# Substitutions in a minibinder against a bacterial N-acetyltransferase

A tyrosine on one of the target's helices is the landmark of this site, offering an aromatic ring to pack against and a hydroxyl to hydrogen-bond with. The target is a bacterial 2,3,4,5-tetrahydropyridine-2,6-dicarboxylate N-acetyltransferase, and the binder has 74 residues. All structures and outcomes here come from computational prediction, so real binding could differ.

Target sequence: MVHADPGVPCVIGRRVTVGHRAILHGCIVEDDCLIGMGAILLNGVRVGSGSVVGAGAMLTEGTEVPPDSLVLGVPGKVVRQVDEAMRGRIDHAWRHYVEEARRHRDGDFPIAPPTMKG

Starting binder: SYLINRLLEDGVLNPDHRLILYIFERGDYTVYFVIDADSKEPLKVIIVRKDGSYNVLRVSKEEFYRLFREFKNQ

Predicted complex (target, then binder):
Amino acid sequence: MVHADPGVPCVIGRRVTVGHRAILHGCIVEDDCLIGMGAILLNGVRVGSGSVVGAGAMLTEGTEVPPDSLVLGVPGKVVRQVDEAMRGRIDHAWRHYVEEARRHRDGDFPIAPPTMKG
Amino acid sequence: SYLINRLLEDGVLNPDHRLILYIFERGDYTVYFVIDADSKEPLKVIIVRKDGSYNVLRVSKEEFYRLFREFKNQ
Repeated sequence: MVHADPGVPCVIGRRVTVGHRAILHGCIVEDDCLIGMGAILLNGVRVGSGSVVGAGAMLTEGTEVPPDSLVLGVPGKVVRQVDEAMRGRIDHAWRHYVEEARRHRDGDFPIAPPTMKG
Repeated sequence: SYLINRLLEDGVLNPDHRLILYIFERGDYTVYFVIDADSKEPLKVIIVRKDGSYNVLRVSKEEFYRLFREFKNQ
């Protein structure tokens, strides 16, 4: 779930996966991040590219997460860098949603608009 | 609840685009104003209901900003 305060935007980068029940306030999630189920990102949080926010982690206001970081806990802390296994999980996660979208399109489900400029 | 992963799963949001989302809750529904973060061009307006159903509105740039101002002012 993405939940921003009125008038405060949420920025979502390319190839980002947002887990179920995650709460994103006015935050910035850079490209290739995986936001775990139930994670909470408060206002002013920036999650650097290629990062994983663990399930249930809570990032307090203004938290800045460097690229390629694993964040865990309440309050969320960078505990180590993302390794190859985690990078594979990031890639698998968003690819899974792309495959689901293709199946829905084939099933008469109204879906994605035509080609858009990048 | 409104789910970014569901909109991605349904192909409504393009995972190869950076997006700016302005979100307005209105009791029985939630409205998403979707903007391309790189071009800053409005893309679409999505209305999500409590039961999780949604409609995608393809609106002109003028209509997008008119609606946006309406929701921002309540």

At the start, the binder's first helix sets I4 against target V18 and E9 against the tyrosine, target Y97, while N5 hydrogen-bonds to target H20 and Y97. Binder L19 and L21 pair through their backbones with target I12 and C10, and binder R18 and D38 form salt bridges with target E30 and R14, respectively.

Substitutions are always in the binder, and target residues are labelled as such. Each trial is compared with the baseline, meaning the best design so far.

## Trial 1: L3A + G11A + D38G

The predicted effect of L3A + G11A + D38G is negative. Position 3 has no steady contact either way, and A11 loses the glycine's faint touch on target A101. G38 gives up the salt bridge to target R14, a plausible cost, although the pose also shifts and no substitution is isolated.

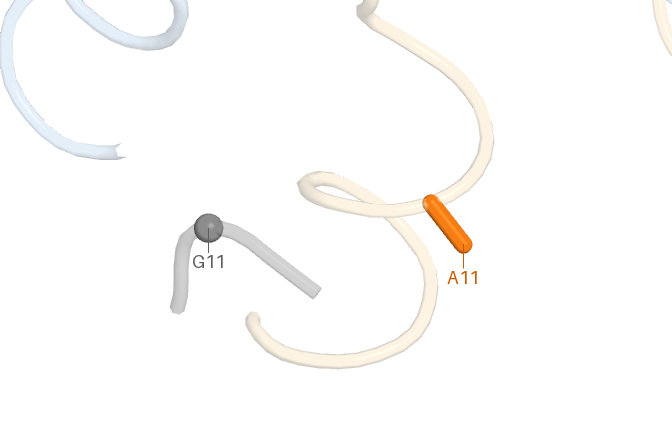
G11A with the old binder laid onto the new pose, old side chain in gray and new in orange; target residues, blue in these close-ups, are too distant to appear. Dashes in these pictures mark polar contacts in a single prediction; a bond that most other predictions lack is treated as absent in the text.

## Trial 2: S1P + D16E

S1P + D16E is neutral in the calculation, and the baseline stays. Position 1 makes no steady contact as either residue. Loop residue D16 only grazes target R14 and R15, whereas the longer glutamate forms a salt bridge with target R15. The pose moves and N5 loses its hydrogen bond to target Y97, which may offset the gain.

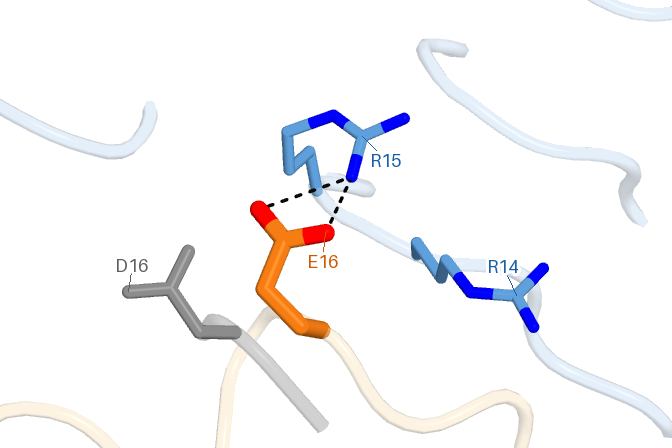
D16E beside target R14 and R15.

## Trial 3: I4V + E9R + R58Q

With I4V + E9R + R58Q, the prediction is essentially unchanged and nothing is kept. The shorter V4 no longer reaches target V18, and Q58 loses a marginal contact with target I111. R9 still lies against target Y97 and adds packing on target E100, so gains and losses may cancel in the shifted pose.

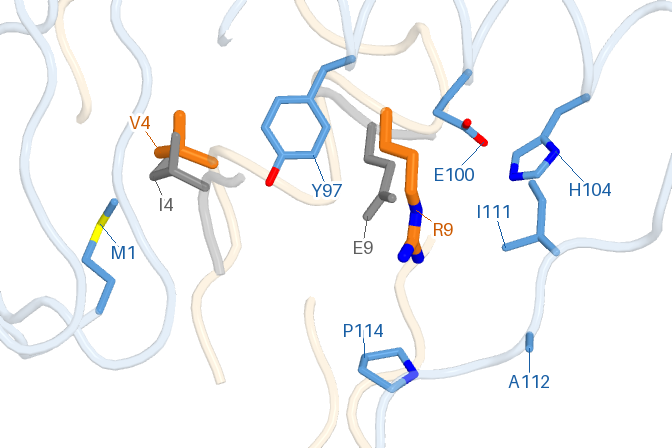
E9R and I4V, with target residues including Y97, E100 and H104.

## Trial 4: R18V + D38Y

R18V + D38Y is strongly disfavored by the calculation, which finds no reliable binding arrangement. In the baseline, R18 lies over target G13 and R14 and pairs with target E30, while D38 pairs with target R14. Removing both charges may leave this polar patch poorly matched.

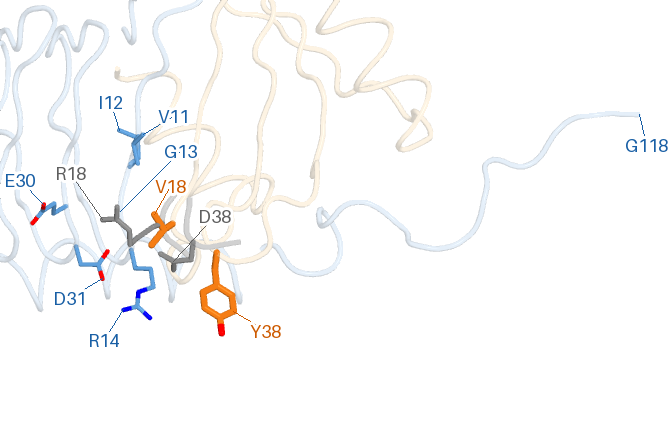
R18V and D38Y near target G13, R14, E30 and D31.

## Trial 5: L21I

L21I has a positive predicted effect and becomes the baseline. This strand residue keeps its backbone hydrogen bond to target C10. Beta-branched side chains suit strands, so isoleucine may steady the paired edge. As the pose adjusts, L8 takes over from N5 in packing against target Y97.

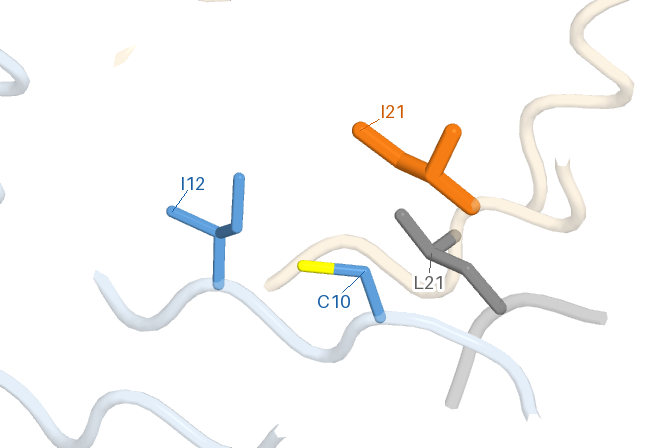
L21I next to target C10 and I12.

## Trial 6: E9D + K44R + R58V

For E9D + K44R + R58V, the predicted effect is strongly negative. D9 still packs on target Y97, R44 brushes target G107, and V58 gains packing on target I111. The damage may lie elsewhere, since N5 loses its hydrogen bond to the backbone of target V18 and its packing on target G19.

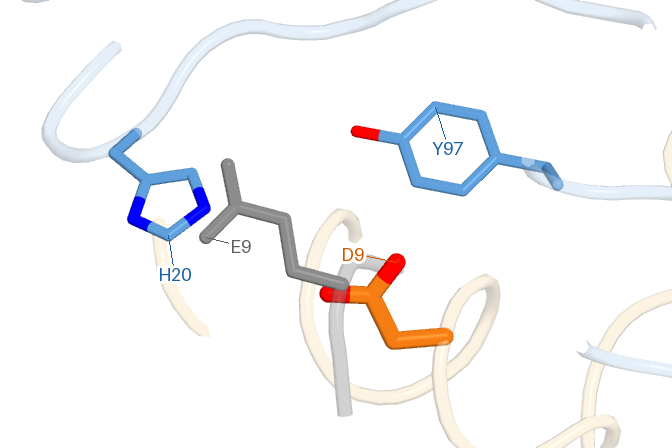
E9D with target H20 and Y97.

## Trial 7: K44R + S60P

The calculation disfavors K44R + S60P. Neither position holds a steady target contact before or after, and the shifted pose even adds a hydrogen bond between D16 and target R14. It also brings R18 near the like charge of target R14, but the contacts offer no clear explanation.

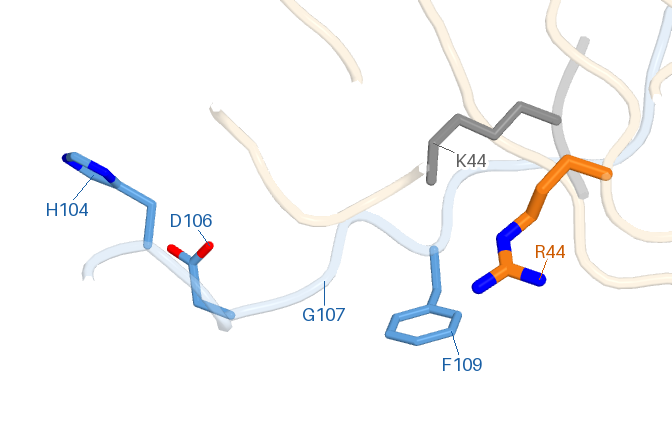
K44R with target H104, D106, G107 and F109.

## Trial 8: R26M + L57I + R58Q

R26M + L57I + R58Q comes out negative in the prediction. M26 picks up a faint contact with target A4, while positions 57 and 58 lose their light contacts along target P110 to A112. The pose shifts, but such marginal changes do little to explain the result.

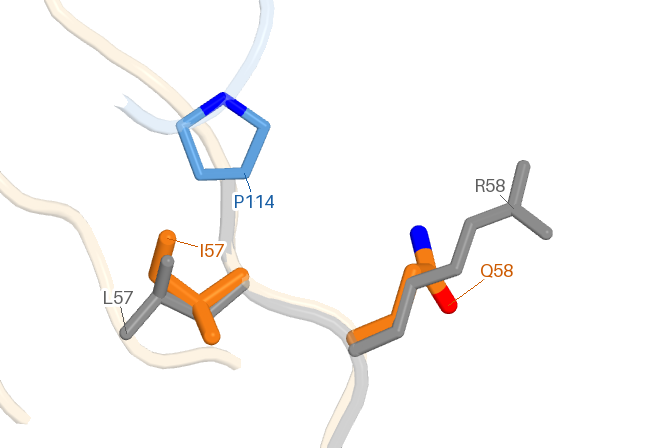
R58Q and L57I near target P114, with the old binder laid onto the new pose.

## Trial 9: R18H + K44R + R58F

R18H + K44R + R58F is heavily disfavored, and the calculation cannot place the binder with confidence. Of the original residues, only R18 packs firmly, on target G13 and R14. Histidine is shorter and mostly uncharged, so this echoes trial 4, though neither trial changes R18 alone.

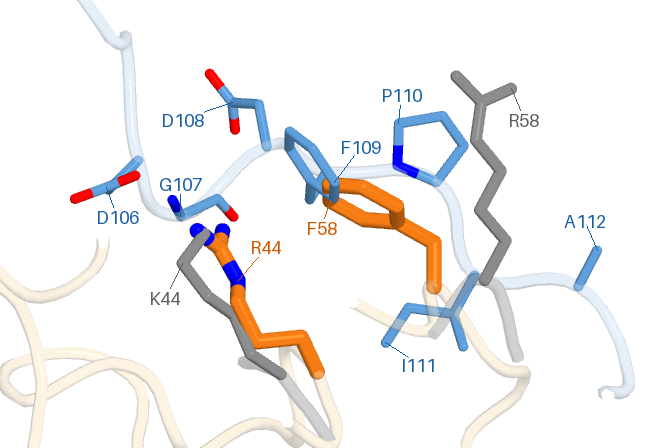
R58F and K44R laid onto the baseline pose, near target D106 to A112.

## Trial 10: D16E + V31P

The calculation favors D16E + V31P, and both are carried forward. E16 replaces the aspartate's glancing contacts with packing on target V98, presumably through its extra methylene. Position 31 has no steady target contact, so proline would act indirectly, if at all. N5 loses its hydrogen bond to target Y97. D16E also appears in the neutral trial 2, so context seems to matter.

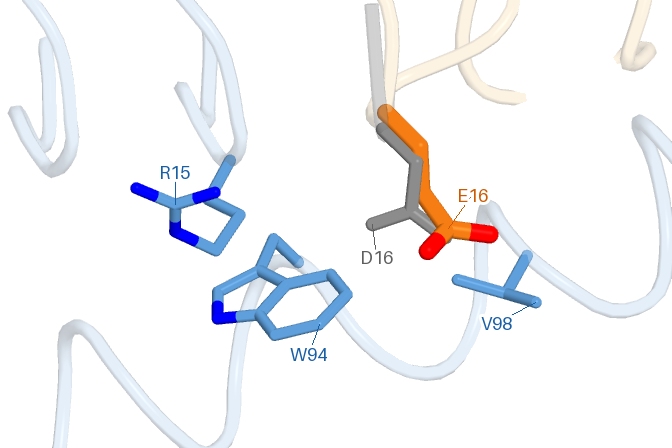
D16E among target R15, W94 and V98.

## Trial 11: H17F + Y22W + A37K

The predicted effect of H17F + Y22W + A37K is positive, and all three join the baseline. F17, like the histidine, only skims target I12 to R14. The larger ring of W22 covers target G7 as well as P9, a flat surface suited to an aromatic group. K37 reaches target V11, probably with its aliphatic stem.

In the adjusted pose, S1 makes a backbone hydrogen bond with target L24, I4 packs on target I12, and E16 forms a salt bridge with target R102, while R18 loses its bridge to target E30. The credit belongs to the set.

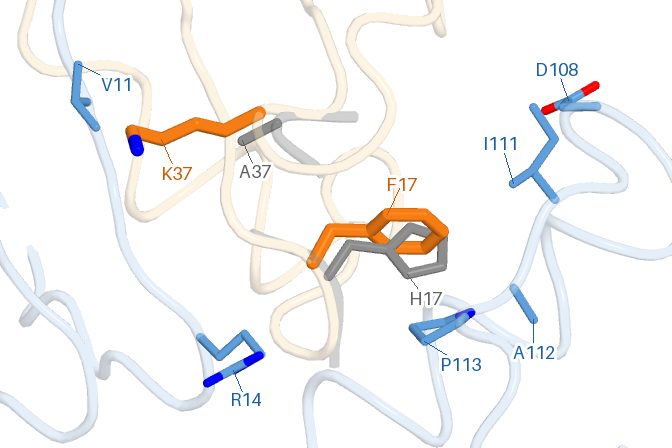
H17F and A37K, with target residues including V11 and R14.

## Trial 12: E9D + E16S + W22L

E9D + E16S + W22L has a large negative predicted effect. All three side chains shrink and lose contact as the pose moves. D9 merely grazes target Y97, S16 gives up target V98 and R102, and L22 keeps target P9 but not G7. Lost reach is a reasonable explanation, though the shares are unknown.

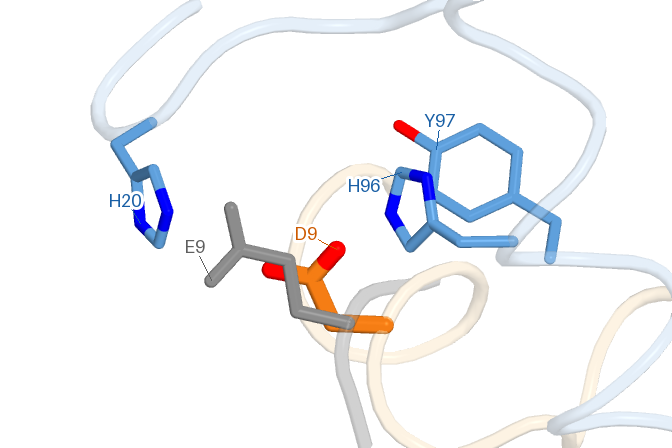
E9D with target H20, H96 and Y97.

## Trial 13: E16Q

E16Q makes no appreciable predicted difference, so E16 stays. Glutamine keeps the packing on target V98 but loses the salt bridge to target R102. This single substitution suggests that length matters more than charge here.

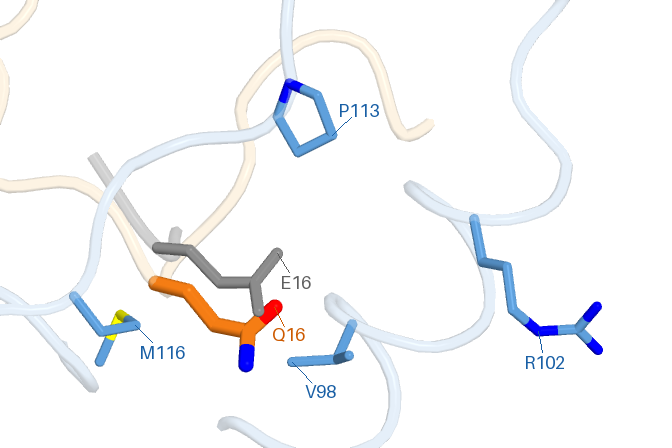
E16Q beside target V98 and R102.

## Trial 14: N5I + L8I + K44Y

N5I + L8I + K44Y is sharply disfavored by the calculation. I5 still packs, but it cannot make asparagine's hydrogen bonds to target H20 and the backbone of target V18. I8 keeps target Y97 while losing V18, and Y44 loses a light touch on target F109. The pose shifts and S1 lets go of target L24, so the first helix appears less well seated.

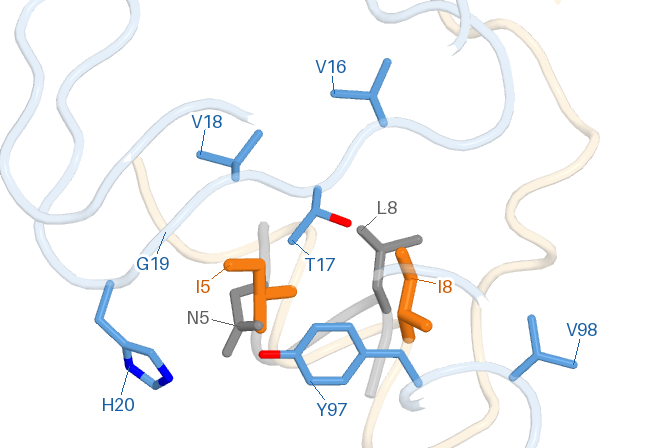
N5I and L8I near target V18, G19, H20 and Y97, with the old binder laid onto the new pose.

## Trial 15: P15E + L19F + L43V

The predicted effect of P15E + L19F + L43V is severely negative, with no dependable pose. In the baseline, P15 packs on target Y97 and V98 and bonds through its backbone to target R15, L19 pairs with target I12, and L43 just touches target I111. A charge in place of the rigid, nonpolar proline could upset this junction, as could a bulkier strand residue.

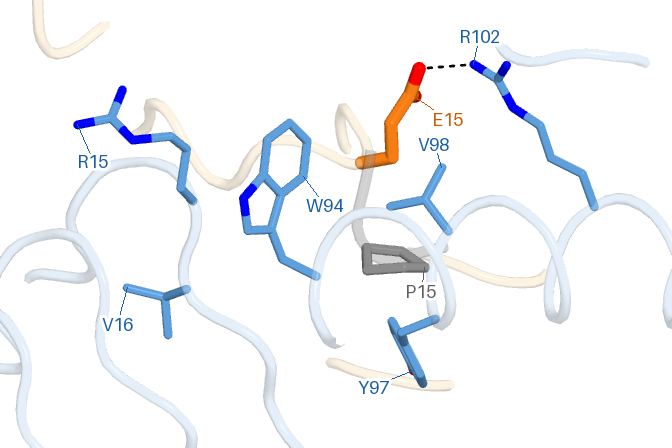
P15E among target R15, W94, Y97 and V98.

## Trial 16: N5Y + K44V + K72W

The calculation strongly disfavors N5Y + K44V + K72W. Y5 packs on target Y97 but abandons target V18 to H20, hydrogen bonds included, perhaps because the ring is too large there. V44 loses touch with target F109. W72 gains packing on target P6, yet the shifted binder loses its hold on target L24.

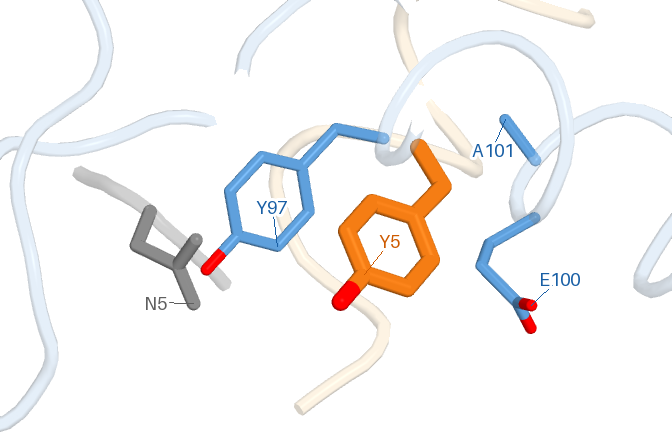
N5Y near target Y97, E100 and A101, with the old binder laid onto the new pose.

## Trial 17: E9Q + L13V

For E9Q + L13V, the predicted effect is negative and large. Q9 keeps target Y97 and adds a backbone hydrogen bond with target A101, while V13 loses a faint contact with that alanine. These local changes explain little, but the pose shifts, separating S1 from target L24 and N5 from target G19.

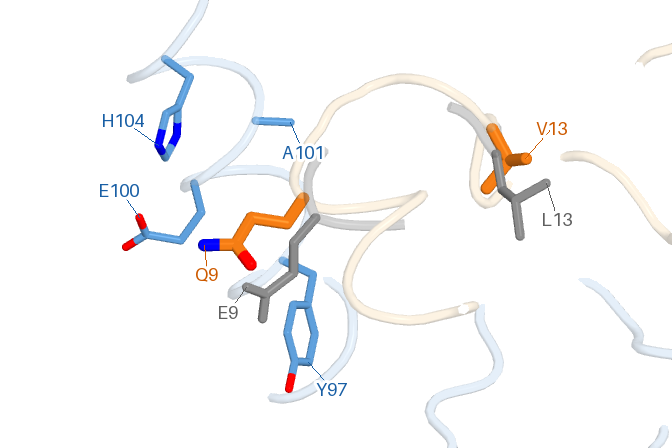
E9Q and L13V near target Y97, E100, A101 and H104, with the old binder laid onto the new pose.

## Trial 18: K44I

K44I is strongly disfavored in the prediction. The lysine, on the binder's third strand, only brushes target F109, and isoleucine has no steady contact. Even so, the pose shifts, S1 loses target L24 and I4 loses target I12. The effect looks indirect, and its cause is unclear. E16 gains a salt bridge to target R15, as in trials 14 and 16, without rescuing the design.

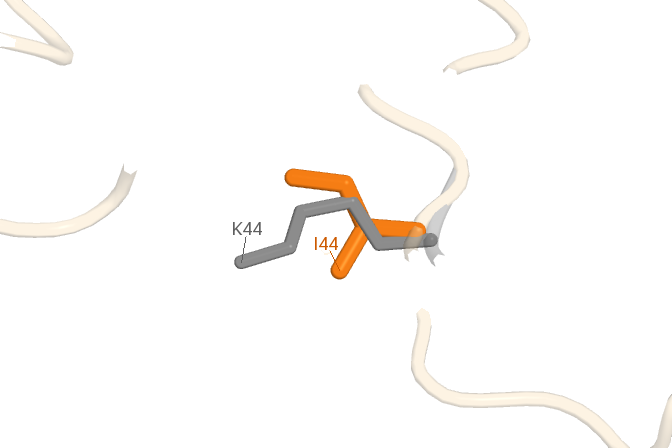
K44I with the old binder laid onto the new pose and no target residue close enough to draw.

## Trial 19: N5I

N5I alone has a strongly negative predicted effect. Isoleucine packs on target V18, G19 and H20 as asparagine does, and adds target Y97, but the hydrogen bonds to target V18 and H20 disappear. L8 also loses target V18, and S1 loses its backbone pairing with target L24. Extra hydrophobic contact apparently cannot replace the amide.

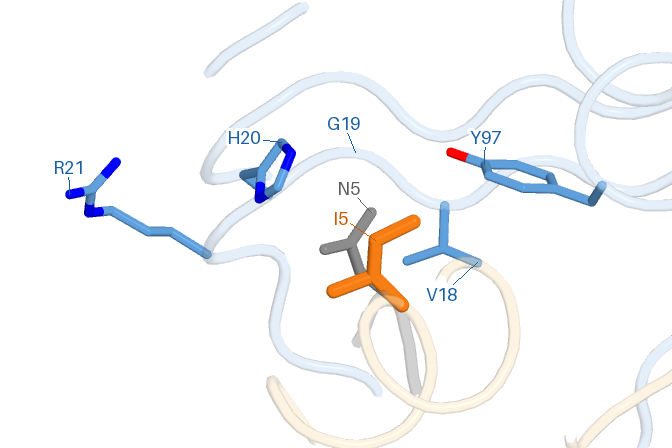
N5I among target V18, G19, H20, R21 and Y97.

## The resulting design

The best design comes from trial 11 and carries D16E + H17F + L21I + Y22W + V31P + A37K. The calculation favors it by a wide margin over the start and models its interface with confidence.

Final binder: SYLINRLLEDGVLNPEFRLIIWIFERGDYTPYFVIDKDSKEPLKVIIVRKDGSYNVLRVSKEEFYRLFREFKNQ

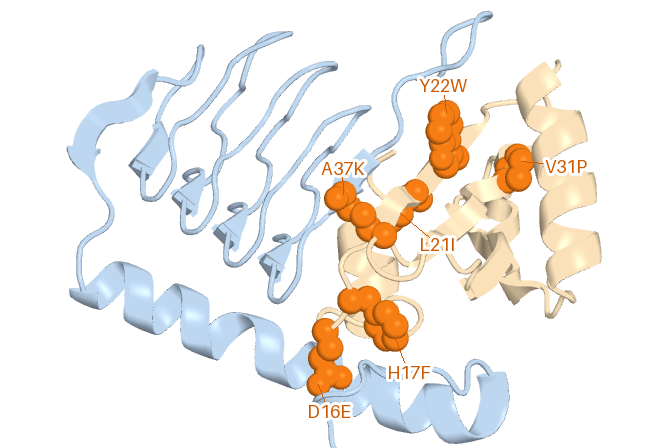
The final complex, with the target pale blue, the binder pale orange and the side chains that differ from the start as orange spheres.

## What this target wants

The predictions favor a binder strand paired with target C10 and I12 through positions 21 and 19, with isoleucine preferred over leucine at 21. Beside it, a large aromatic at 22 covers target G7 and P9, and K37 lies on target V11, although these two are only tested together.

On the first helix, the predictions favor a small hydrogen-bonding amide at position 5, facing target V18 and H20. Nonpolar I4 and L8 cover target I12, V18 and Y97, while S1 bonds to target L24. In the following loop, P15 rests on target Y97 and V98, and position 16 suits a side chain long enough to reach target V98, charged or not. R18, which now pairs with target D31, is worth keeping because both variants that replace it lack a reliable pose.

The clearest predicted penalties come from isoleucine at 5 or 44. Every variant that replaces K44 is disfavored despite its slight contact, and combinations containing E9D also fare badly. An added salt bridge or packing contact is not enough by itself, since several disfavored designs gain one while losing their hydrogen bonds near the binder's N-terminus.